# Tuning an antibody against an Actinomycetes antibiotic biosynthesis monooxygenase

Target, the monooxygenase: MHDGSVAIIITQRLNGHDLTGYERMNRRMVELVERQPGYLGRTSGVRADGSELVVIYFADEESLLAWKNLPEHLVAQRLGQERWYAEYEVRIAHVARSYAFTSPDGERSSRKEGSHG

Starting antibody Fv, numbered sequentially along each chain: VH: DVQLQESGPSLVKPSQTLSLTCSVTGDSLTSDYWSWIRKFPGNRLEYMGYVNSDGYTGYNPSLKSRISITRDTSKNQYYLDLNSVTTEDTATYYCANPLSDYWGQGTLVTVSA VL: DIVLTQSPATLSVTPGNSVSLSCRASQSVDEFLHWYQQKSHESPRLLIKYADERVSGIPSRFSGSGSGTDFTLSINSVETEDFGMYFCQQLDSSPLTFGGGTKLEIK

In silico complex, binder last:
Amino acid sequence: MHDGSVAIIITQRLNGHDLTGYERMNRRMVELVERQPGYLGRTSGVRADGSELVVIYFADEESLLAWKNLPEHLVAQRLGQERWYAEYEVRIAHVARSYAFTSPDGERSSRKEGSHG
Amino acid sequence: DVQLQESGPSLVKPSQTLSLTCSVTGDSLTSDYWSWIRKFPGNRLEYMGYVNSDGYTGYNPSLKSRISITRDTSKNQYYLDLNSVTTEDTATYYCANPLSDYWGQGTLVTVSA
Amino acid sequence: DIVLTQSPATLSVTPGNSVSLSCRASQSVDEFLHWYQQKSHESPRLLIKYADERVSGIPSRFSGSGSGTDFTLSINSVETEDFGMYFCQQLDSSPLTFGGGTKLEIK
């Protein structure tokens, strides 16, 4: 539950160049963001049109800005623009409230995430 | 054409604050990040810090207690303040975005009594 | 901090000959290594991005190679305008750091 948190919401499409380099950098960035102060979680998925949706939650906007402007992340962003992305869009949102449901039939008591990035 | 130009004093006394201005033309401060880099006698380069398009700053940890980088987007200028200088701070100071290969011409600042 | 060690500190060469400049990182930086040139009384100029990508407008006699910890800038058939300082910079980890430089001078 992430009430009062902030989320960075990214839609992105790769141009198909250097996919091995992209995968390596993406793995590095996921590992790095998970260690950032204020990191709360990450989820991602591929949309029907082939683009990727990524959401990363932070405790507050200060933590998000620190991540956004970390030098290692700035280098990754510039390299992505130069080599990997055809397009991307970023939105910043505040999480006003959260709630969840888990099926009551006793097969599972909760589902937390399907995380691949 | 993007052009960067440093300005400020060439001589600063120990314990004072070194203050420099970078004037940027040909691009807006809100479109990229903008850095200060210095070159010591003996040709060692040090990345000092930056201010980003959102106004966020990042500093080299070796300087973080003494450095401040600010900007004025209406003048398209950004600034370096380095507090409590010593003779070890004598260097040529560059405003730059090295990843985009934008560099000012550099300004020598000497710290001496 | 990642330390970049450049060698040799000074390299004397007769124009027309070829040279190689070395940059070694204290830990892997993958391909995230840039090369800059700085001539006397000039600002640095970016030559090579990401170990081996020559910047547009840089003469083809300049080339970069390497990954991980060992990197090389090669200059084939050195010209008189090539004399000056050469720096490597790593972009893998904060703080971003530069090597100590190699001075290329006329023999």
């Amino acid at each position: 539950m992430h009430d009062g948190s902030v989320a960075i919401i990214i839609t992105q499409r790769l141009n198909g160049h250097d996919l091995t380099g992209y995968e390596r950098m993406n793995r590095r960035m996921v590992e790095l963001v998970e260690r950032q102060p204020g990191y709360l979680g990450r989820t991602s998925g591929v949309r029907a049109d082939g683009s990727e949706l990524v959401v990363i939650y932070f405790a507050d906007e200060e933590s998000l800005l620190a991540w956004k402007n970390l030098p290692e992340h700035l280098v990754a962003q510039r390299l992505g623009q130069e080599r990997w992305y055809a397009e991307y869009e970023v939105r910043i949102a505040h999480v006003a409230r959260s709630y969840a449901f888990t099926s009551p039939d006793g097969e599972r008591s909760s589902r937390k995430e399907g995380s691949h990035g | 054409d993007v052009q960067l130009q440093e300005s400020g004093p060439s001589l600063v006394k120990p314990s004072q604050t070194l203050s420099l201005t970078c004037s940027v033309t040909g691009d807006s401060l809100t479109s990229d990040y903008w850095s200060w880099i210095r070159k010591f006698p003996g040709n060692r380069l040090e990345y000092m810090g930056y201010v980003n398009s959102d106004g966020y700053t990042g500093y080299n940890p070796s300087l973080k207690s003494r450095i401040s980088i600010t900007r004025d987007t209406s003048k398209n200028q950004y600034y370096l303040d380095l507090n409590s200088v010593t003779t070890e701070d004598t260097a040529t100071y560059y405003c730059a975005n090295p990843l985009s290969d934008y560099w000012g011409q550099g300004t020598l600042v000497t710290v001496s009594a | 901090d990642i330390v970049l060690t450049q060698s040799p500190a000074t390299l004397s060469v007769t124009p027309g000959n070829s040279v190689s400049l070395s940059c070694r990182a204290s830990q892997s930086v993958d391909e995230f290594l840039h090369w800059y040139q700085q001539k006397s009384h000039e600002s640095p100029r970016l030559l090579i991005k990401y170990a081996d990508e020559r910047v547009s407008g840089i003469p083809s006699r300049f080339s970069g190679s390497g990954s991980g910890t060992d990197f090389t800038l090669s200059i084939n058939s050195v010209e008189t305008e090539d004399f000056g300082m050469y720096f490597c910079q790593q972009l893998d980890s904060s703080p971003l750091t530069f090597g100590g430089g190699t001075k290329l001078e006329i023999k």

All structures and effects here are computed predictions of the binding interface, not measurements.

## The CDR3 loops

Problem: Light-chain D92 holds target R28 through a salt bridge and a backbone hydrogen bond. What does D to Q at position 92 do?

Solution: The variant underperforms in silico, and no reliable pose emerges. The lost charge may matter, but that is uncertain. The starting design remains the reference, which changes only when a variant beats it.

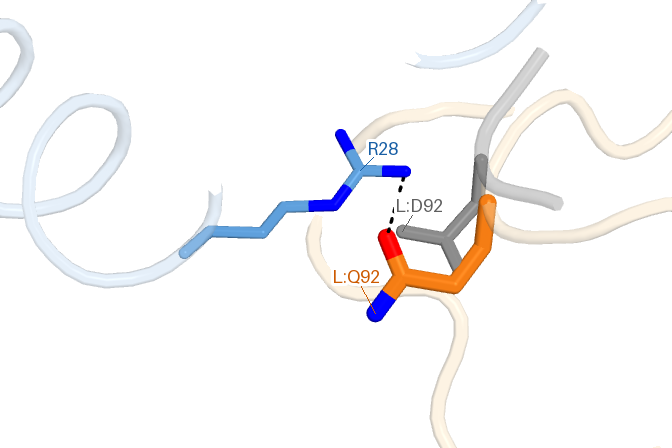
Light-chain D to Q at position 92 near R28, with the old side chain gray, the new one orange and target residues blue. Here and below, any dashes link polar atoms that lie close in one sampled model; a bond that most other predictions lack is treated as absent in the text.

Problem: Heavy-chain P98 has no lasting contact with the target. What about P to F at position 98?

Solution: Predicted binding is greatly improved, and this becomes the reference. F98 lies against P71 and L74 on a target helix, probably covering nonpolar surface that proline leaves open. Heavy-chain Y33 also gains a hydrogen bond to target N69, while heavy-chain D101 replaces S100 as a partner for target R78.

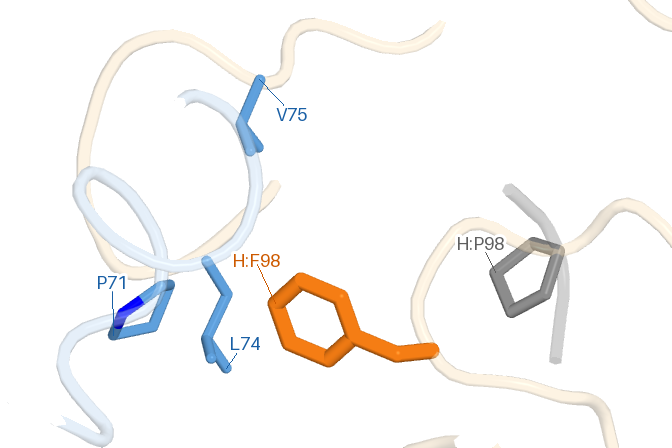
Heavy-chain P to F at position 98 by target P71, L74 and V75, with the old binder overlaid on the new pose.

## The CDR1 loops and their neighbors

Problem: Light-chain F32 rests on target M25, R28, V75 and L79, while light-chain S93 grazes target E72. How do F to G at position 32 and S to V at position 93 fare?

Solution: The pair is predicted to weaken binding. Neither new residue keeps a steady contact. Removing a ring that spans two target helices is the likelier cost, though the swaps are not separated.

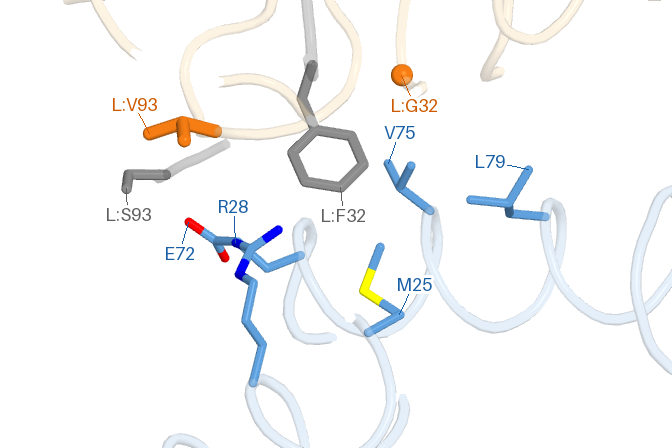
The light-chain swaps at 32 and 93, with target M25, R28, E72, V75 and L79.

Problem: Heavy-chain Y33 hydrogen-bonds to target K68 and N69 and touches L74. Light-chain S94 hydrogen-bonds to target E72. What follows from heavy-chain Y to L at position 33 with light-chain S to T at position 94?

Solution: This variant is less likely to bind, by the model. L33 keeps only target L74, and T94 trades E72 for P71. Losing polar contacts at both sites may explain it.

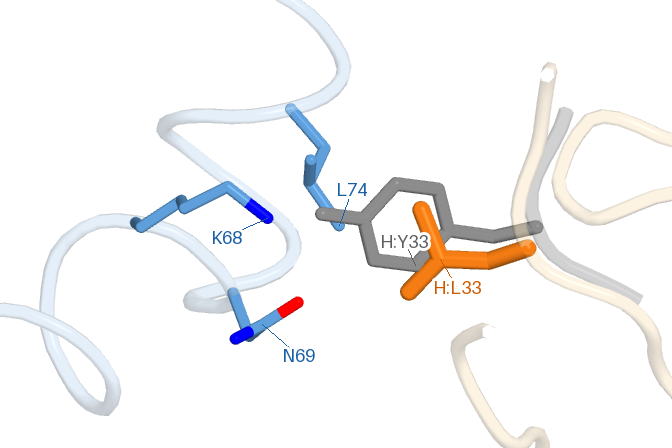
Heavy-chain Y to L at position 33, with target K68, N69 and L74.

## Light-chain CDR2 and CDR3

Problem: Light-chain Y50 leans on target L79. Can Y to H at position 50 do the same job?

Solution: Predicted binding is reduced. H50 still meets L79, so the contacts alone don't explain it. A smaller, more polar ring may cover leucine less well.

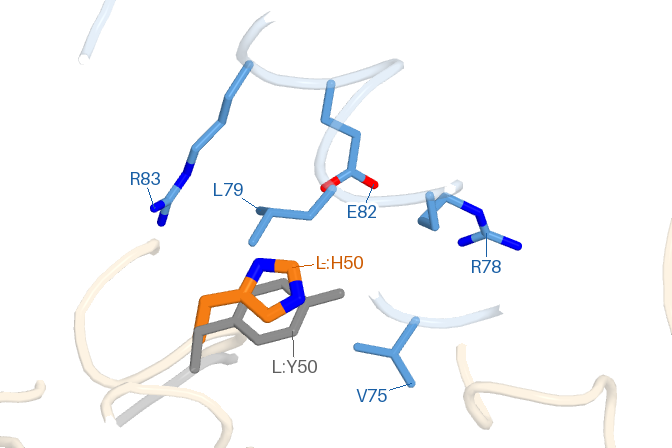
Light-chain Y to H at position 50, with target L79 and its neighbors.

Problem: In the light chain, framework K49 pairs with target E82 but sits near the like-charged R78, L91 brushes target V75, and D92 holds target R28. What happens with K to R at position 49, L to G at position 91 and D to Q at position 92?

Solution: The variant underperforms badly in silico. The pose shifts: R49 has no steady partner, G91 grazes target E72, and Q92 moves to target R35. Losing two salt bridges together plausibly unseats the light chain.

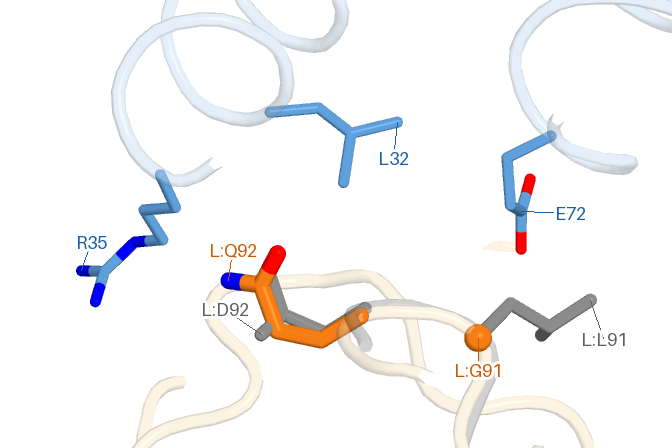
The light-chain swaps at 91 and 92 near target L32, R35 and E72, with the old binder overlaid on the new pose.

Problem: Light-chain D92 grips target R28, and light-chain S94 bonds to target E72 through both backbone and side chain. What about D to F at position 92 with S to G at position 94?

Solution: Predicted binding is improved, giving a new reference. Both backbone hydrogen bonds survive, F92 lies against R28, and light-chain S93 picks up E72. An aromatic ring can sit well along arginine, so the salt bridge appears replaceable, although neither swap can claim the gain alone.

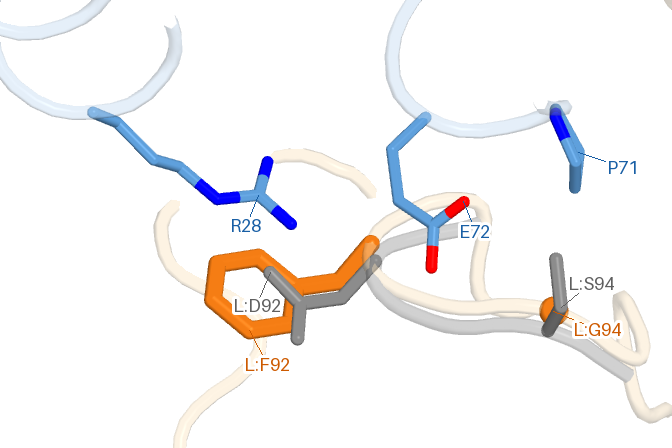
The light-chain swaps at 92 and 94, with target R28, P71 and E72.

Problem: Light-chain L96 only just reaches target P71. Does L to V at position 96 matter?

Solution: The variant is far less likely to bind, by the model, and has no trustworthy pose. Perhaps the shorter side chain leaves a gap, but there are no dependable contacts to confirm that.

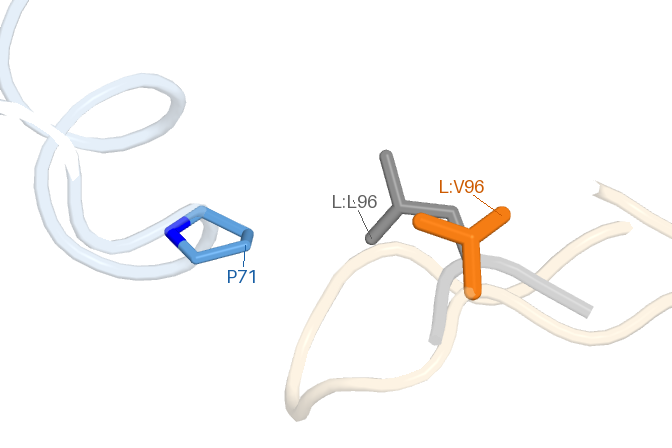
Light-chain L to V at position 96, beside target P71.

## Across both chains

Problem: Heavy-chain Y33 contacts target N69 and L74, while light-chain Y50 and F92 cover target L79 and R28 respectively. What comes of heavy-chain Y to N at position 33, with light-chain Y to N at position 50 and F to M at position 92?

Solution: Together they are predicted to weaken binding. N33 keeps L74, M92 keeps R28, and N50 leaves L79 for target R83. Heavy-chain F98 also loses target P71. Reduced nonpolar coverage is a possible cause.

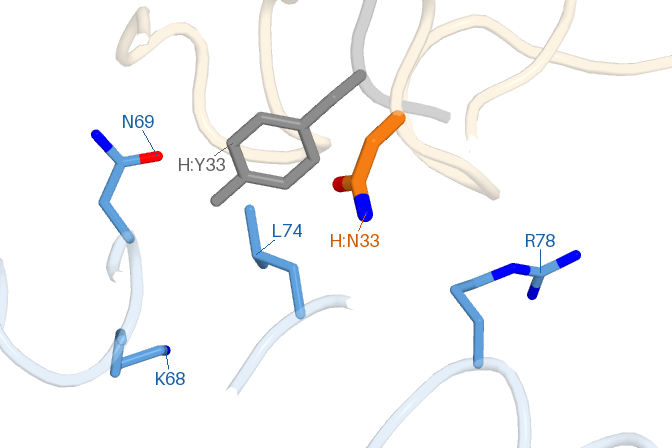
Heavy-chain Y to N at position 33, with target K68, N69, L74 and R78.

Problem: Heavy-chain L99 sits against target R78, light-chain E31 skims target R83, and light-chain S93 hydrogen-bonds to target E72. How does heavy-chain L to Y at position 99 fare alongside light-chain E to D at position 31 and S to R at position 93?

Solution: The combination underperforms in silico. Y99 keeps R78 and adds a hydrogen bond to target L74's backbone, while D31 changes little. R93 hardly reaches E72 despite its opposite charge, and heavy-chain F98 loses target V75. Those losses may outweigh the new bond.

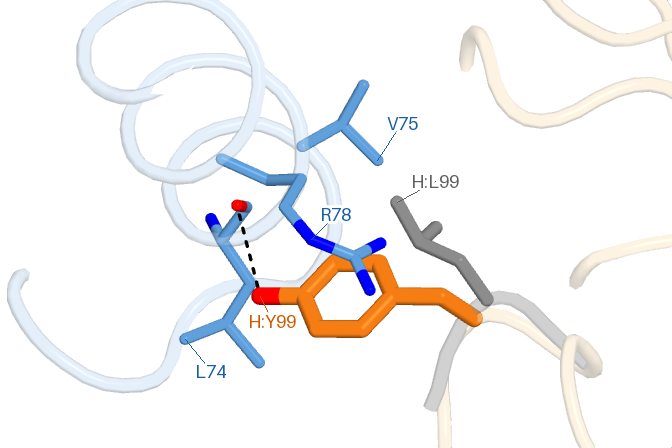
Heavy-chain L to Y at position 99, with target L74, V75 and R78.

Problem: Heavy-chain Y56 covers target L65 and N69, while light-chain F92 and S93 hold target R28 and E72. What about heavy-chain Y to E at position 56, with light-chain F to L at position 92 and S to G at position 93?

Solution: Predicted binding is sharply reduced, and the pose moves. E56 bonds to N69 but abandons L65, L92 touches target M25 and R28 without the backbone bond, and G93 only skims the surface. Anchors on both chains seem to loosen at once.

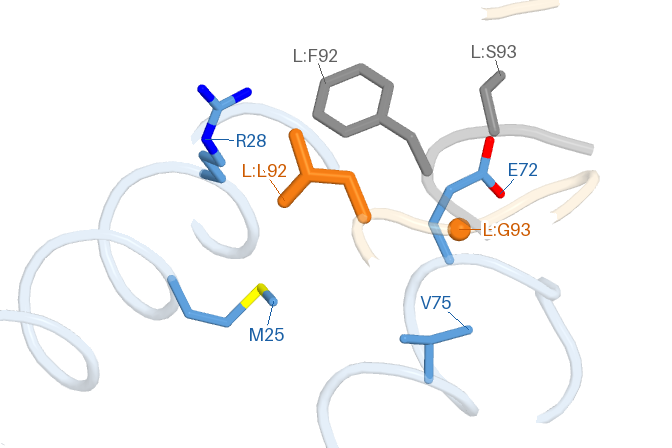
The light-chain swaps at 92 and 93, with target M25, R28, E72 and V75.

## Heavy-chain CDR2 and the light-chain aromatics

Problem: Heavy-chain Y33 touches target N69 and L74, heavy-chain N52 has no steady partner, and light-chain L96 grazes target P71. What happens with heavy-chain Y to N at position 33 and N to A at position 52, plus light-chain L to F at position 96?

Solution: This variant is more likely to bind, by the model, and becomes the reference. F96 covers target P71 and V75, N33 keeps L74, and A52 brushes N69. Heavy-chain D54 now bonds to target K68 and N69. Better filling at 96 would fit the valine result, and the smaller heavy-chain residues may let D54 approach, but the credit is shared.

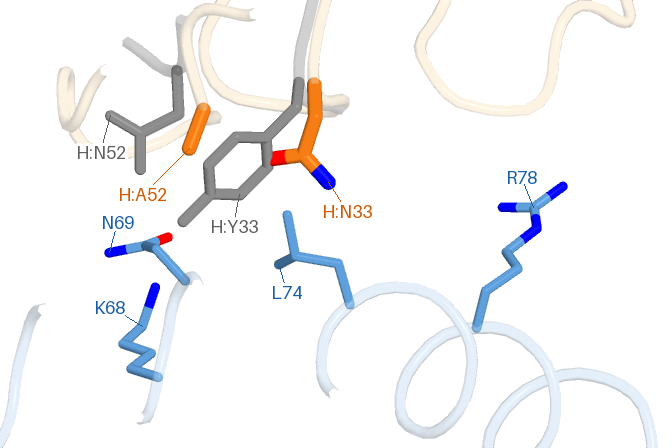
The heavy-chain swaps at 33 and 52, with target K68, N69, L74 and R78.

Problem: Heavy-chain A52 brushes target N69, heavy-chain Y56 spans target L65, A66 and N69, and light-chain Y50 meets target L79. What follows from heavy-chain A to N at position 52 and Y to N at position 56, with light-chain Y to G at position 50?

Solution: The swaps are predicted to weaken binding substantially. N52 hydrogen-bonds to N69, but heavy-chain D54 loses that bond, and N56 and G50 scarcely reach the target. Stripping away two rings probably costs the most.

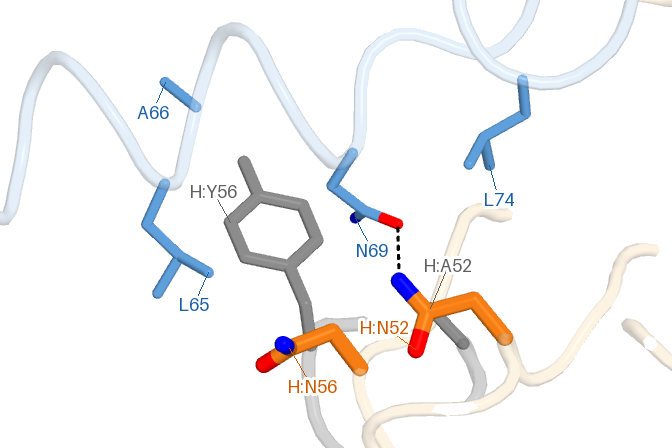
The heavy-chain swaps at 52 and 56, with target L65, A66, N69 and L74.

Problem: Light-chain Y50 covers target L79, F92 covers target R28, and F96 covers target P71 and V75. How do Y to G at position 50, F to Y at position 92 and F to W at position 96 fare?

Solution: Predicted binding is reduced. Y92 and W96 preserve their predecessors' contacts, while G50 has no steady one. That points to position 50, without proving the larger rings harmless.

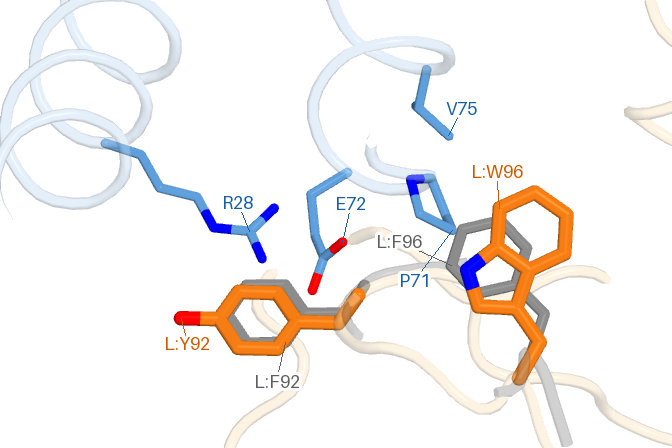
The light-chain swaps at 92 and 96, with target R28, P71, E72 and V75.

Problem: Heavy-chain S53 has no steady contact, heavy-chain D54 bonds to target K68 and N69, and light-chain L91 brushes target V75. What about heavy-chain S to Q at position 53 and D to S at position 54, with light-chain L to R at position 91?

Solution: The variant underperforms in silico. Q53 and R91 add no contacts, and S54 keeps N69 but cannot form the K68 salt bridge. That missing charge is a plausible cause.

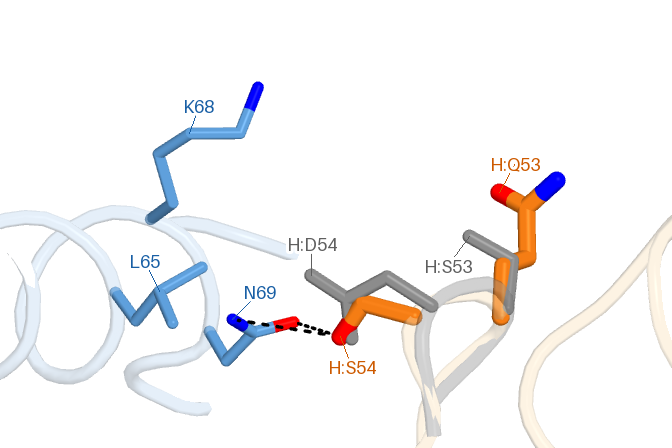
The heavy-chain swaps at 53 and 54, with target L65, K68 and N69.

Problem: Heavy-chain A52 and D54 face target N69, D54 also pairs with target K68, and light-chain F92 holds target R28. What comes of heavy-chain A to K at position 52 and D to L at position 54, with light-chain F to P at position 92?

Solution: Binding is much less likely, by the model. K52 reaches target N69 and L74, but L54 loses both partners and heavy-chain Y56 slips off target L65 and A66. P92 touches R28 without the backbone bond, perhaps because proline constrains the loop. Several losses probably add up.

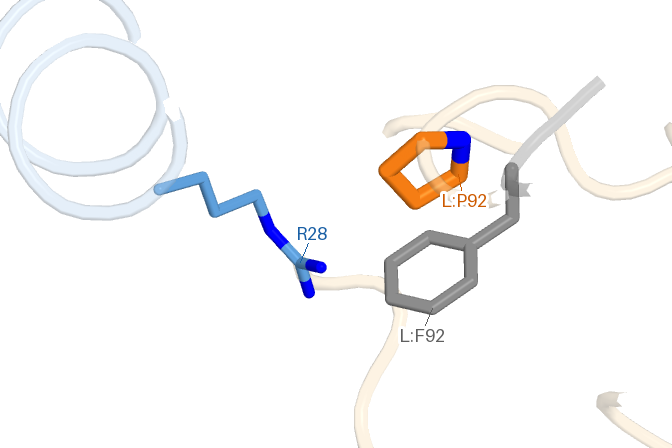
Light-chain F to P at position 92, beside target R28.

Problem: Heavy-chain Y50 hydrogen-bonds to target N69's backbone and covers P71 and L74. Heavy-chain A52 brushes N69, and Y56 spans target L65, A66 and N69. What do Y to T at position 50, A to T at position 52 and Y to H at position 56 do?

Solution: They are predicted to weaken binding. T52 gains contacts with N69 and L74, but T50 disengages and H56 keeps only N69. The small residue's gains apparently cannot replace two tyrosines.

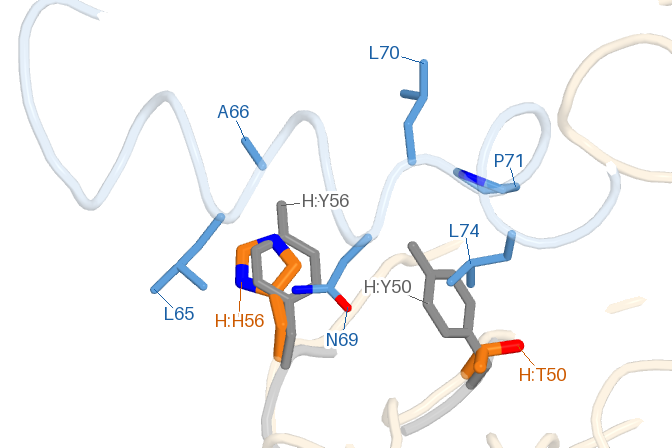
The heavy-chain swaps at 50 and 56, with target L65, A66, N69, L70, P71 and L74.

## Light-chain CDR2

Problem: Light-chain E53 forms a salt bridge with target R83. What does E to Q at position 53 change?

Solution: Predicted binding is essentially unchanged, so the reference keeps E53. Q53 hydrogen-bonds to R83, suggesting that a neutral polar partner is enough here.

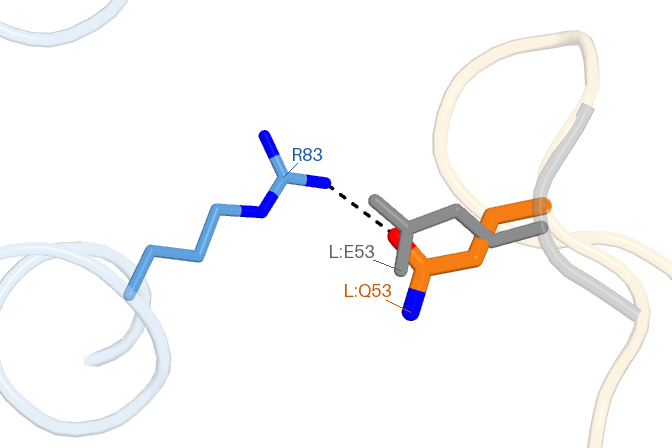
Light-chain E to Q at position 53, beside target R83.

## What the target wants

The best design is the last reference, which far outperforms the start in silico and has a confidently predicted interface. It carries heavy-chain N33, A52 and F98, and light-chain F92, G94 and F96.

Final design: VH: DVQLQESGPSLVKPSQTLSLTCSVTGDSLTSDNWSWIRKFPGNRLEYMGYVASDGYTGYNPSLKSRISITRDTSKNQYYLDLNSVTTEDTATYYCANFLSDYWGQGTLVTVSA VL: DIVLTQSPATLSVTPGNSVSLSCRASQSVDEFLHWYQQKSHESPRLLIKYADERVSGIPSRFSGSGSGTDFTLSINSVETEDFGMYFCQQLFSGPFTFGGGTKLEIK

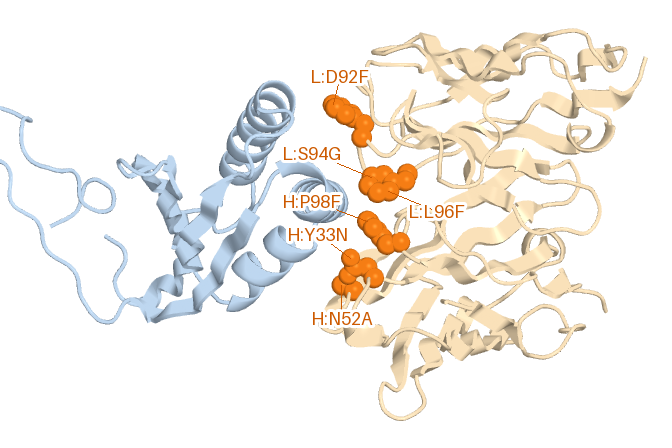
The final complex, with the target pale blue, the binder pale orange and the changed side chains as orange spheres.

The predictions favor aromatic coverage of target P71, L74 and V75, supplied by heavy-chain Y50 and F98 and light-chain F96. F98 has the clearest support, as a large gain from a lone swap. They also favor keeping heavy-chain Y56 over target L65 and A66, light-chain F32 over target M25 and L79, and light-chain Y50 over L79. Heavy-chain L99 stays against target R78.

Among polar contacts, the model favors an acid at heavy-chain 54 for target K68, and backbone hydrogen bonds from light-chain 92 and 94 to target R28 and E72. Phenylalanine suits light-chain 92, and either E or Q serves target R83 from light-chain 53.

The changes to avoid, on these predictions, are shortening light-chain 96, putting glutamine or proline at light-chain 92, and trading the rings that cover nonpolar patches for small or polar side chains. Much of this evidence comes from combined swaps, so the overall pattern is firmer than most single assignments.